Client: What surface of the target does this binder cover? The target is a late competence development ComFB family protein from Clostridiaceae, possibly a single domain, and the minibinder has 92 residues.

Target sequence: MKVKNYMEDVVDNLIPVLLKEFTNICTCERCVADIKALALNNLKPKYVATVEGEVYTKVNELSVQFEADSISAIVDAINKVTKSPRHF

Starting binder: DSKREALQQLRRLMREYVRAADRLMRNMKKRGVELQQAQSVMRLVQRRFQRKLKNLADEFKAEGAGVTDAEANAIKDELDRRLDRVIAALAQ

The predicted pose of the binder on its target:
Amino acid sequence: MKVKNYMEDVVDNLIPVLLKEFTNICTCERCVADIKALALNNLKPKYVATVEGEVYTKVNELSVQFEADSISAIVDAINKVTKSPRHF
Amino acid sequence: DSKREALQQLRRLMREYVRAADRLMRNMKKRGVELQQAQSVMRLVQRRFQRKLKNLADEFKAEGAGVTDAEANAIKDELDRRLDRVIAALAQ
Repeated sequence: MKVKNYMEDVVDNLIPVLLKEFTNICTCERCVADIKALALNNLKPKYVATVEGEVYTKVNELSVQFEADSISAIVDAINKVTKSPRHF
Repeated sequence: DSKREALQQLRRLMREYVRAADRLMRNMKKRGVELQQAQSVMRLVQRRFQRKLKNLADEFKAEGAGVTDAEANAIKDELDRRLDRVIAALAQ
């Protein structure tokens, strides 16, 4: 049994989908990592024990509440990184 | 009855999605997200919320709650109408 911040999985699944909606942004590994870090730092962590039960939580209740908040945090992060990129 | 409760839960979820989308829309306006990009994000959100609402309706049908396709589609159509208004507010 392990403990992890479930929001990392949520953000990892959403970032590539959301990046497709933006033009003229850098999607290099560093910019993507900066986006992920900024988004996670603006989200309340959801620590869960990793057993079969975690999969159930991910599918139903967390998807409704955390997806909208996660999208907002990722969009904010994309905007910030795009204005001040740290690549190179 | 179980049908009544299932339809009430679907409508509650629909309202929660509209409220969440409205918050996201207002946040993107505050942050100055470019209009075309904000519209694209909101249409993505609309598709994802529609899928989630459909999945819950399908779960209720599988459980025998008596929810018909027509009743589920009416709630999905209301979600679309409300989300279209939220998306239109980006250009306002």

Consultant: It covers a mostly helical face, where the target's Val17, Leu18, Phe22, Val64, Ile71 and Val75 offer hydrophobic surface and its Glu21, Glu67, Asp69 and Asp76 add negative charge. The binder's first two helices lie against it. Every structure and binding effect here is inferred by computation, not observed. Each change is made to the working design, meaning the best so far.

Client: What does methionine in place of Val41 do?

Consultant: Predicted affinity decreases. From the second helix, valine touches the target's Leu18, Phe22 and Val75. Methionine exchanges Val75 for Glu21, which suggests that the longer chain fits this hydrophobic spot less well.

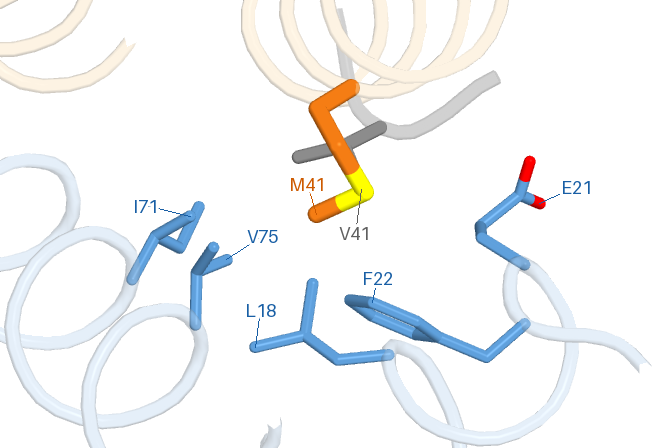
Methionine (orange) in place of Val41 (gray), with the target's Leu18, Glu21, Phe22, Ile71 and Val75 in blue. Here and below, any dashes link polar atoms that lie close in one sampled model; the description keeps to bonds found in a majority of the models.

Client: And leucine in place of Ala20, on the first helix?

Consultant: The prediction is about level. Alanine grazes the target's Ala68, while leucine rests against Val64, Gln65 and Ala68. The added contact brings no evident benefit, so alanine stays.

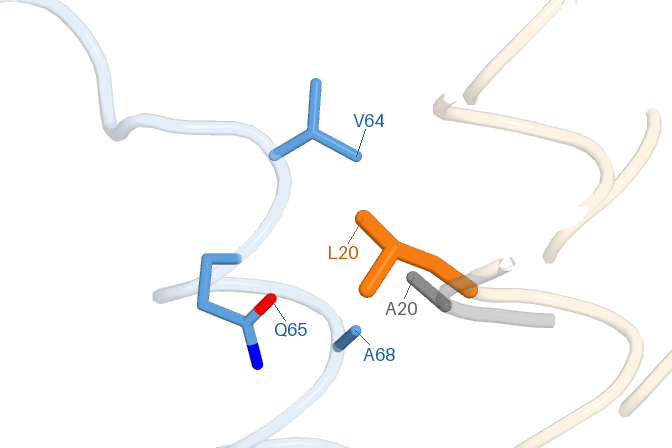
Leucine in place of Ala20, near the target's Val64, Gln65 and Ala68.

Client: How about leucine in place of Arg31 and aspartate in place of Leu44?

Consultant: This design comes out far behind in the prediction, with no reliable placement on the target. Arg31 forms a salt bridge with the target's Asp76, and Leu44 lies against its Val17, Leu18 and Glu21. Losing the bridge or pushing a charge onto hydrophobic surface could each be responsible.

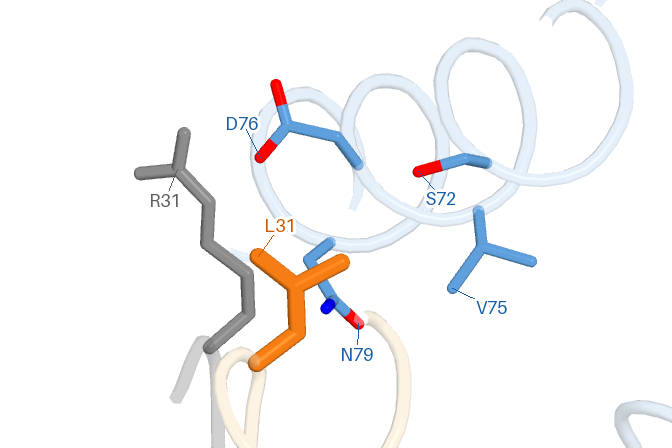
Leucine in place of Arg31, near the target's Val75, Asp76 and Asn79.

Client: What about lysine in place of Arg48?

Consultant: Predicted affinity holds about steady. Either side chain reaches from the second helix to form a salt bridge with the target's Glu67, so the shared positive charge seems sufficient. Arginine stays.

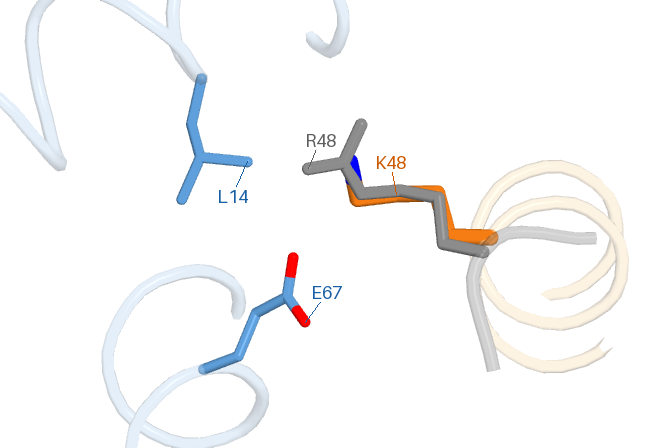
Lysine in place of Arg48, beside the target's Leu14 and Glu67.

Client: And lysine in place of Leu24 with aspartate in place of Phe49?

Consultant: Predicted affinity decreases sharply, and no dependable complex emerges. Leu24 sits against the target's Ile71 and Ser72, where burying a charge is probably costly. Phe49 has no consistent target contact, but aspartate there might unsettle the binder's second helix.

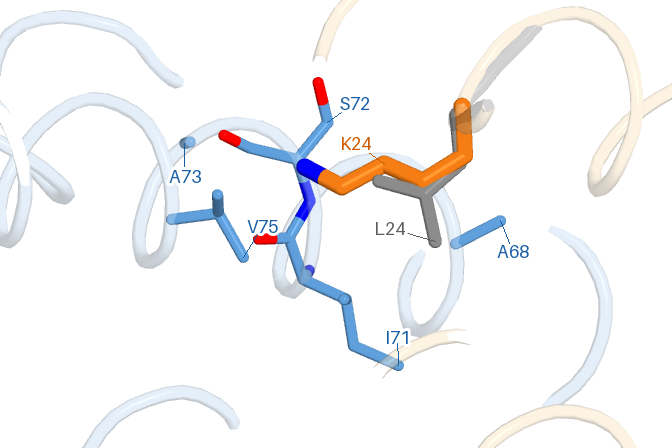
Lysine in place of Leu24, overlaid on the earlier pose near the target's Ile71, Ser72 and Val75.

Client: What happens with lysine in place of Gln37 and tryptophan in place of Ser40?

Consultant: The pair comes out behind in the prediction. Lysine keeps glutamine's contact with the target's Phe22 and adds Glu21. Serine only brushes that glutamate, whereas tryptophan covers it along with Val17 and Leu18. However, the binder's Leu44 loses the target's Leu18 and Glu21, and Val41 loses Val75, so the large ring may displace its neighbours on the second helix.

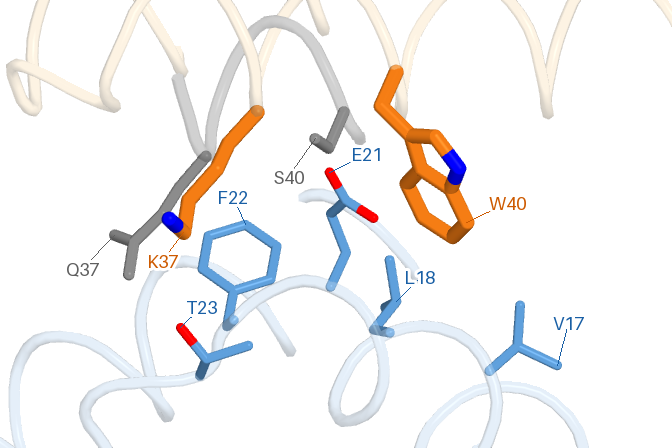
Lysine in place of Gln37 and tryptophan in place of Ser40, by the target's Val17, Leu18, Glu21 and Phe22.

Client: And methionine in place of Leu13 with asparagine in place of Arg48?

Consultant: There is a large decrease in predicted affinity, and the binder's position becomes uncertain. Leu13, on the first helix, hardly meets the target's Val64. Losing the salt bridge from Arg48 to the target's Glu67 seems the likelier cause, although this design cannot separate the two.

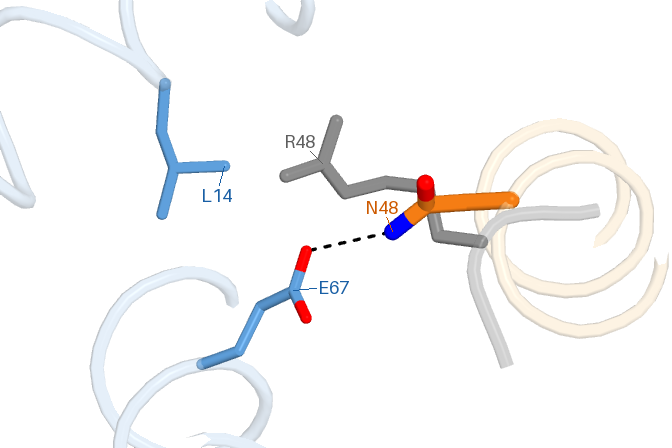
Asparagine in place of Arg48, beside the target's Leu14 and Glu67.

Client: What does alanine in place of Glu16 do?

Consultant: Predicted affinity increases, and this becomes the working design. Glutamate only skims the target's Val64. Alanine settles against the target's Glu61, and the binder's Leu13 gains the target's Val59 and Asn60. Removing a negative charge near Glu61 plausibly lets the first helix approach more closely.

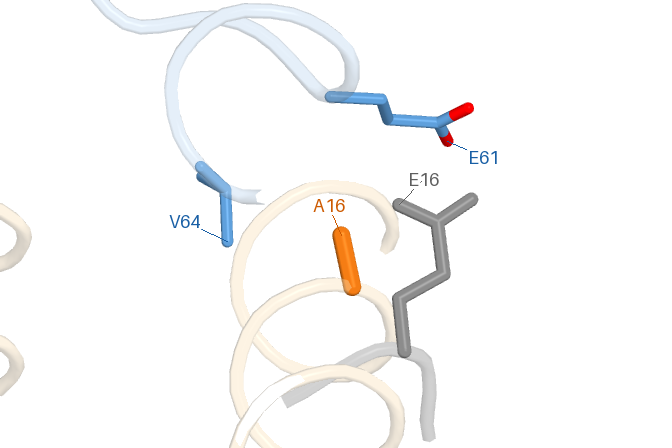
Alanine in place of Glu16, near the target's Glu61 and Val64.

Client: How about asparagine in place of Gln37?

Consultant: It roughly ties in the prediction, so glutamine stays. The shorter amide still touches the target's Phe22 and adds a hydrogen bond to its Thr23 backbone, while the binder's Arg31 backbone bonds to the target's Asn79. The new contacts of the binder's Leu13 and Ala16 disappear, perhaps cancelling the gain.

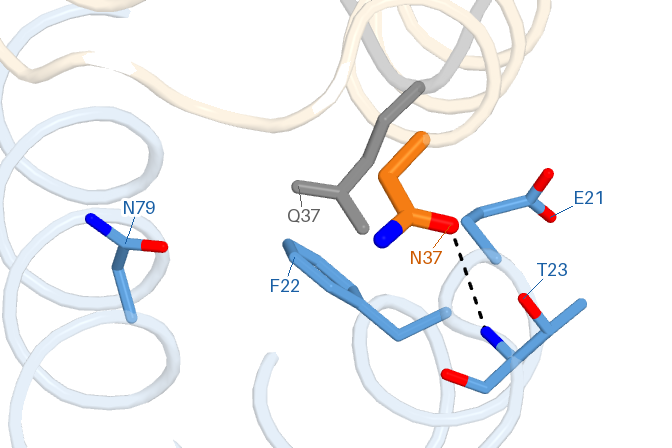
Asparagine in place of Gln37, near the target's Phe22, Thr23 and Asn79.

Client: And serine in place of Tyr17 together with asparagine in place of Gln37?

Consultant: This pair comes out ahead in the prediction, and both changes enter the working design. Tyrosine leans on the target's Val64 from the first helix. Serine scarcely reaches it, but the binder's Leu13 and Ala20 now do. Asn37 hydrogen bonds to both backbone and side chain of the target's Thr23. Since asparagine alone is neutral, serine appears to matter, by itself or in combination, possibly by making room for the helix.

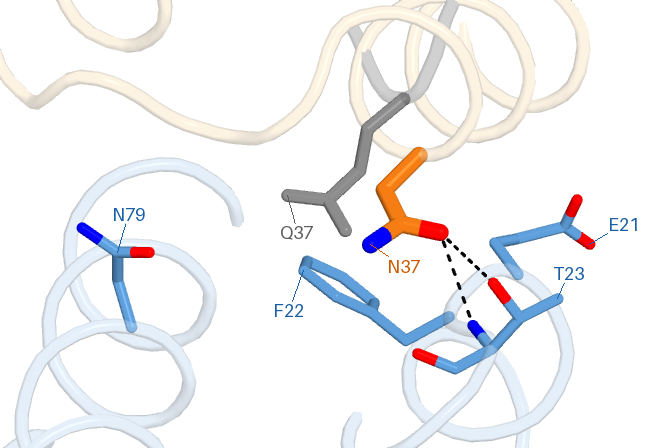
Asparagine in place of Gln37, with the target's Glu21, Phe22 and Thr23.

Client: What about glutamate in place of Ser40 and isoleucine in place of Phe49?

Consultant: Predicted affinity decreases. In the working design, Ser40 touches the target's Glu21 and Phe49 touches its Val64. Glutamate brings like charges together, and isoleucine loses hold of Val64, as does the binder's Leu13. Either change could account for the drop.

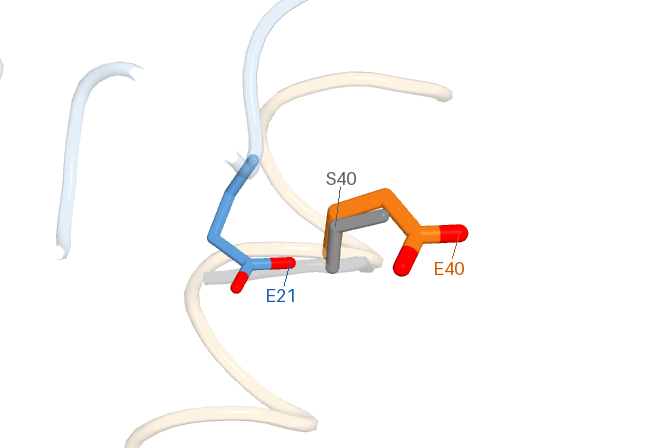
Glutamate in place of Ser40, beside the target's Glu21.

Client: And lysine in place of Ser40 with histidine in place of Val41?

Consultant: The prediction puts this far behind. Lysine meets the target's Phe22 instead of pairing with Glu21. Histidine keeps the target's Val75 but gives up Leu18 and Phe22, and the binder's Met28, Arg31 and Asn37 also lose contacts. A polar ring may be a poor match for valine's hydrophobic seat, though lysine could contribute.

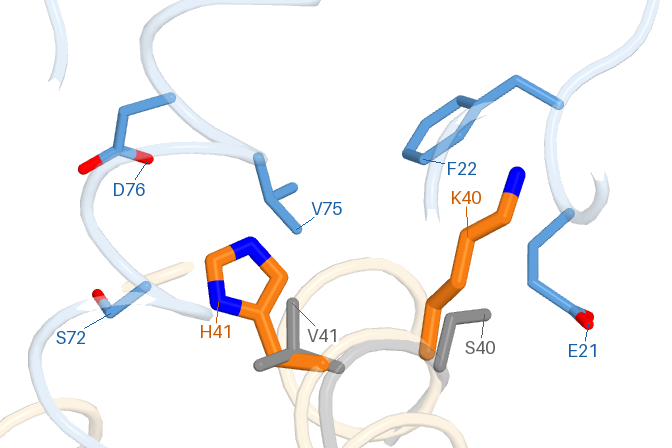
Histidine in place of Val41 and lysine in place of Ser40, with the old binder overlaid on the new pose, near the target's Glu21, Phe22 and Val75.

Client: What follows from tyrosine in place of Ser40 and glutamate in place of Phe49?

Consultant: Predicted affinity decreases greatly, leaving no trustworthy pose to inspect. Tyrosine may crowd serine's spot by the target's Glu21, while glutamate puts a charge where phenylalanine meets the target's hydrophobic Val64.

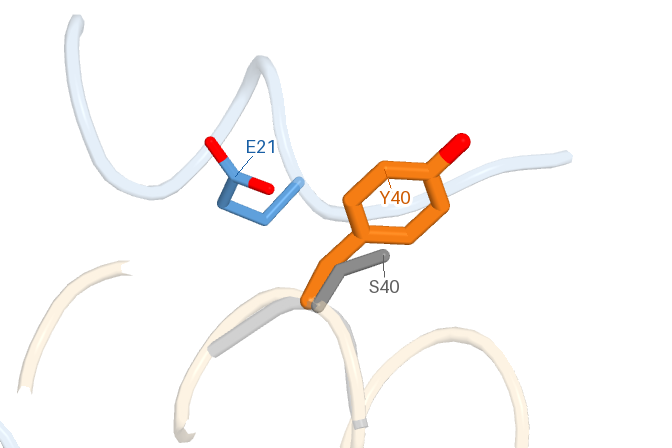
Tyrosine in place of Ser40, overlaid on the earlier pose beside the target's Glu21.

Client: How about tryptophan in place of Ser17 and phenylalanine in place of Leu24?

Consultant: That comes out far behind in the prediction. Tryptophan makes fuller contact with the target's Val64, and phenylalanine adds the target's Val75 to leucine's Ile71 and Ser72. Yet the binder's Ala20 and Lys52 both lose Val64, and Ala20 loses Gln65 too. The bulky rings may prop the first helix away from the target.

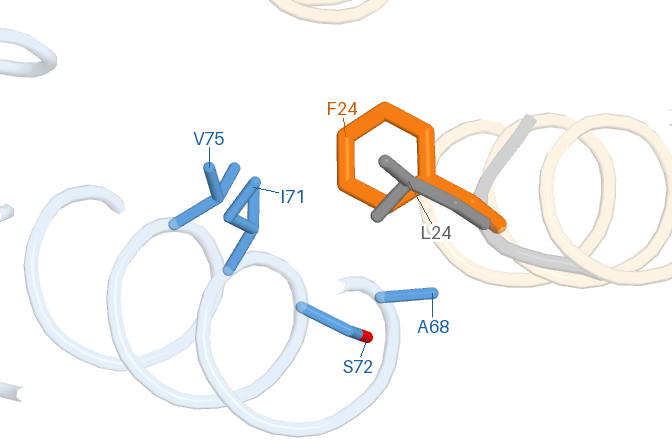
Phenylalanine in place of Leu24, among the target's Ala68, Ile71, Ser72 and Val75.

Client: And tyrosine in place of Ala20 with histidine in place of Lys52?

Consultant: Predicted affinity decreases. Tyrosine hydrogen bonds to the target's Gln65 and reaches Ala68, but leaves Val64. On the second helix, Lys52 forms a salt bridge with the target's Glu67 and bonds to its Glu61 backbone. Histidine, usually uncharged, trades these for a hydrogen bond and close contact with Glu67, which may be a poor exchange.

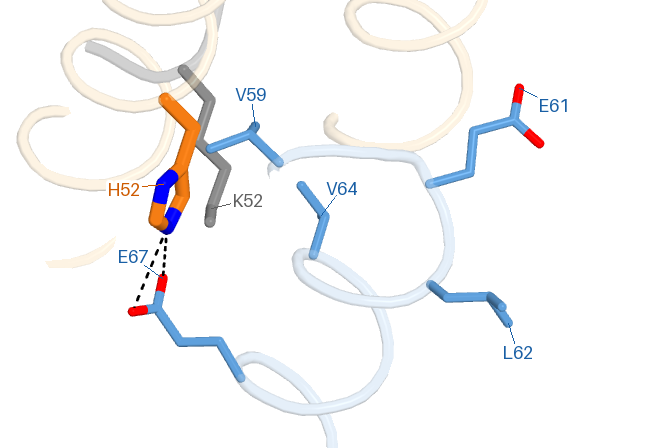
Histidine in place of Lys52, near the target's Glu61, Val64 and Glu67.

Client: What about methionine in place of Leu13 and aspartate in place of Arg31?

Consultant: The prediction hardly moves, and neither is kept. Methionine drops leucine's contact with the target's Val64, and aspartate sits near the target's like-charged Asp76. Arg31 has no salt bridge in the working design, however, and its backbone bond to the target's Asn79 survives the change, which may explain the tolerance.

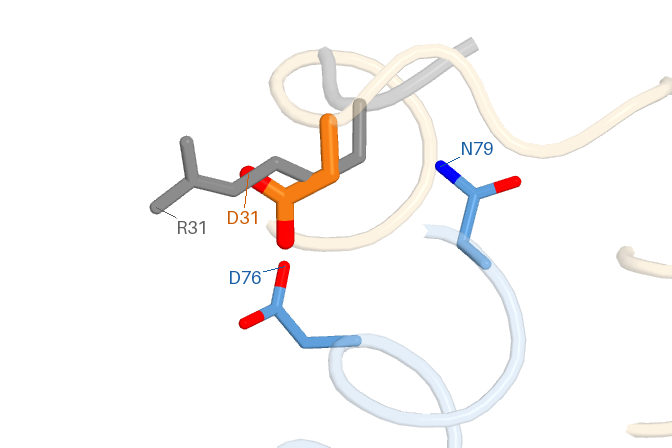
Aspartate in place of Arg31, near the target's Asp76 and Asn79.

Client: And arginine in place of Lys52?

Consultant: Predicted affinity is about the same, so lysine stays. Arginine preserves the salt bridge to the target's Glu67 and the contact with Val64, while the hydrogen bond moves from the target's Glu61 backbone to that of Leu62. Either long, positive side chain seems to serve.

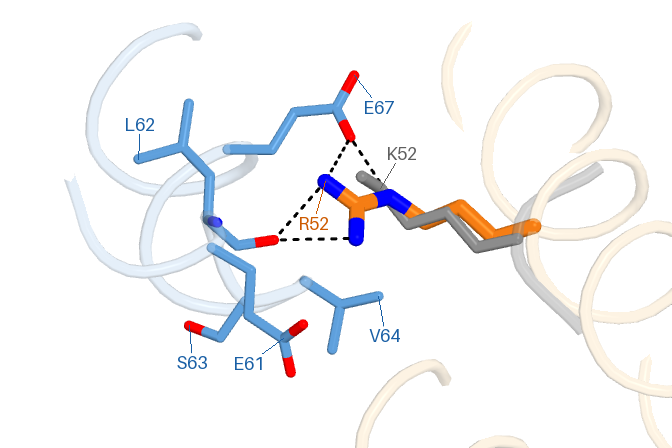
Arginine in place of Lys52, near the target's Glu61, Leu62, Val64 and Glu67.

Client: What about arginine in place of Asn27 and asparagine in place of Asp77?

Consultant: They come out about even in the prediction and are not kept. From the first helix, Asn27 hydrogen bonds to the target's Ser72 and Asp76, while arginine retains only Ser72. The contacts don't show why that costs so little. The binder's position 77, on the third helix, has no lasting target contact either way.

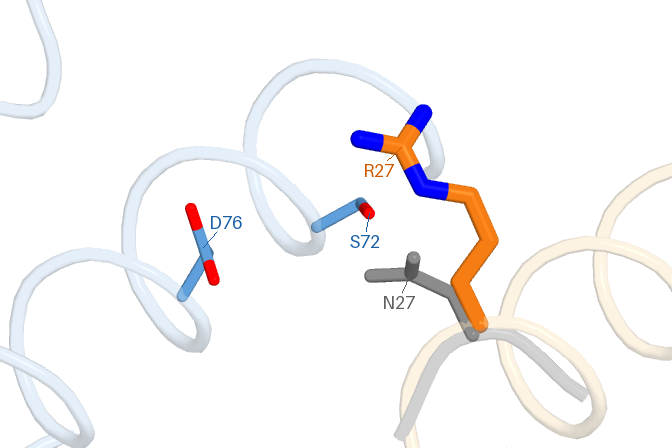
Arginine in place of Asn27, beside the target's Ser72 and Asp76.

Client: Which design is best overall?

Consultant: The one with alanine in place of Glu16, serine in place of Tyr17 and asparagine in place of Gln37. It comes out far ahead of the start in the prediction, with a confidently modelled interface.

Final binder: DSKREALQQLRRLMRASVRAADRLMRNMKKRGVELQNAQSVMRLVQRRFQRKLKNLADEFKAEGAGVTDAEANAIKDELDRRLDRVIAALAQ

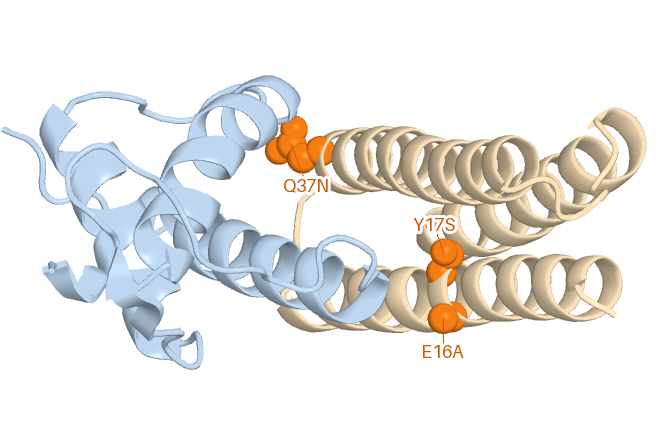
The final complex, with the target pale blue, the binder pale orange and the side chains that differ from the start as orange spheres.

Client: So what does this target want from a binder?

Consultant: The predictions favor moderately sized hydrophobic side chains at the centre: the binder's Leu24, Met28, Val41 and Leu44 against the target's Val17, Leu18, Phe22, Ile71 and Val75. Around the target's Val64, they favor small residues at binder positions 16 and 17, with Phe49 retained. Positive side chains at binder positions 48 and 52 suit the target's Glu67, and the binder's Arg47 pairs with Glu21. The binder's Asn27 and Asn37 supply hydrogen bonds.

Designs with charged or polar residues at binder positions 24, 41, 44 or 49, anything large or charged at 40, or big rings at both 17 and 24 come out behind in the prediction. Those changes come in pairs, so individual blame is uncertain, but the pattern argues against burying charge or adding bulk that costs neighbouring residues their contacts.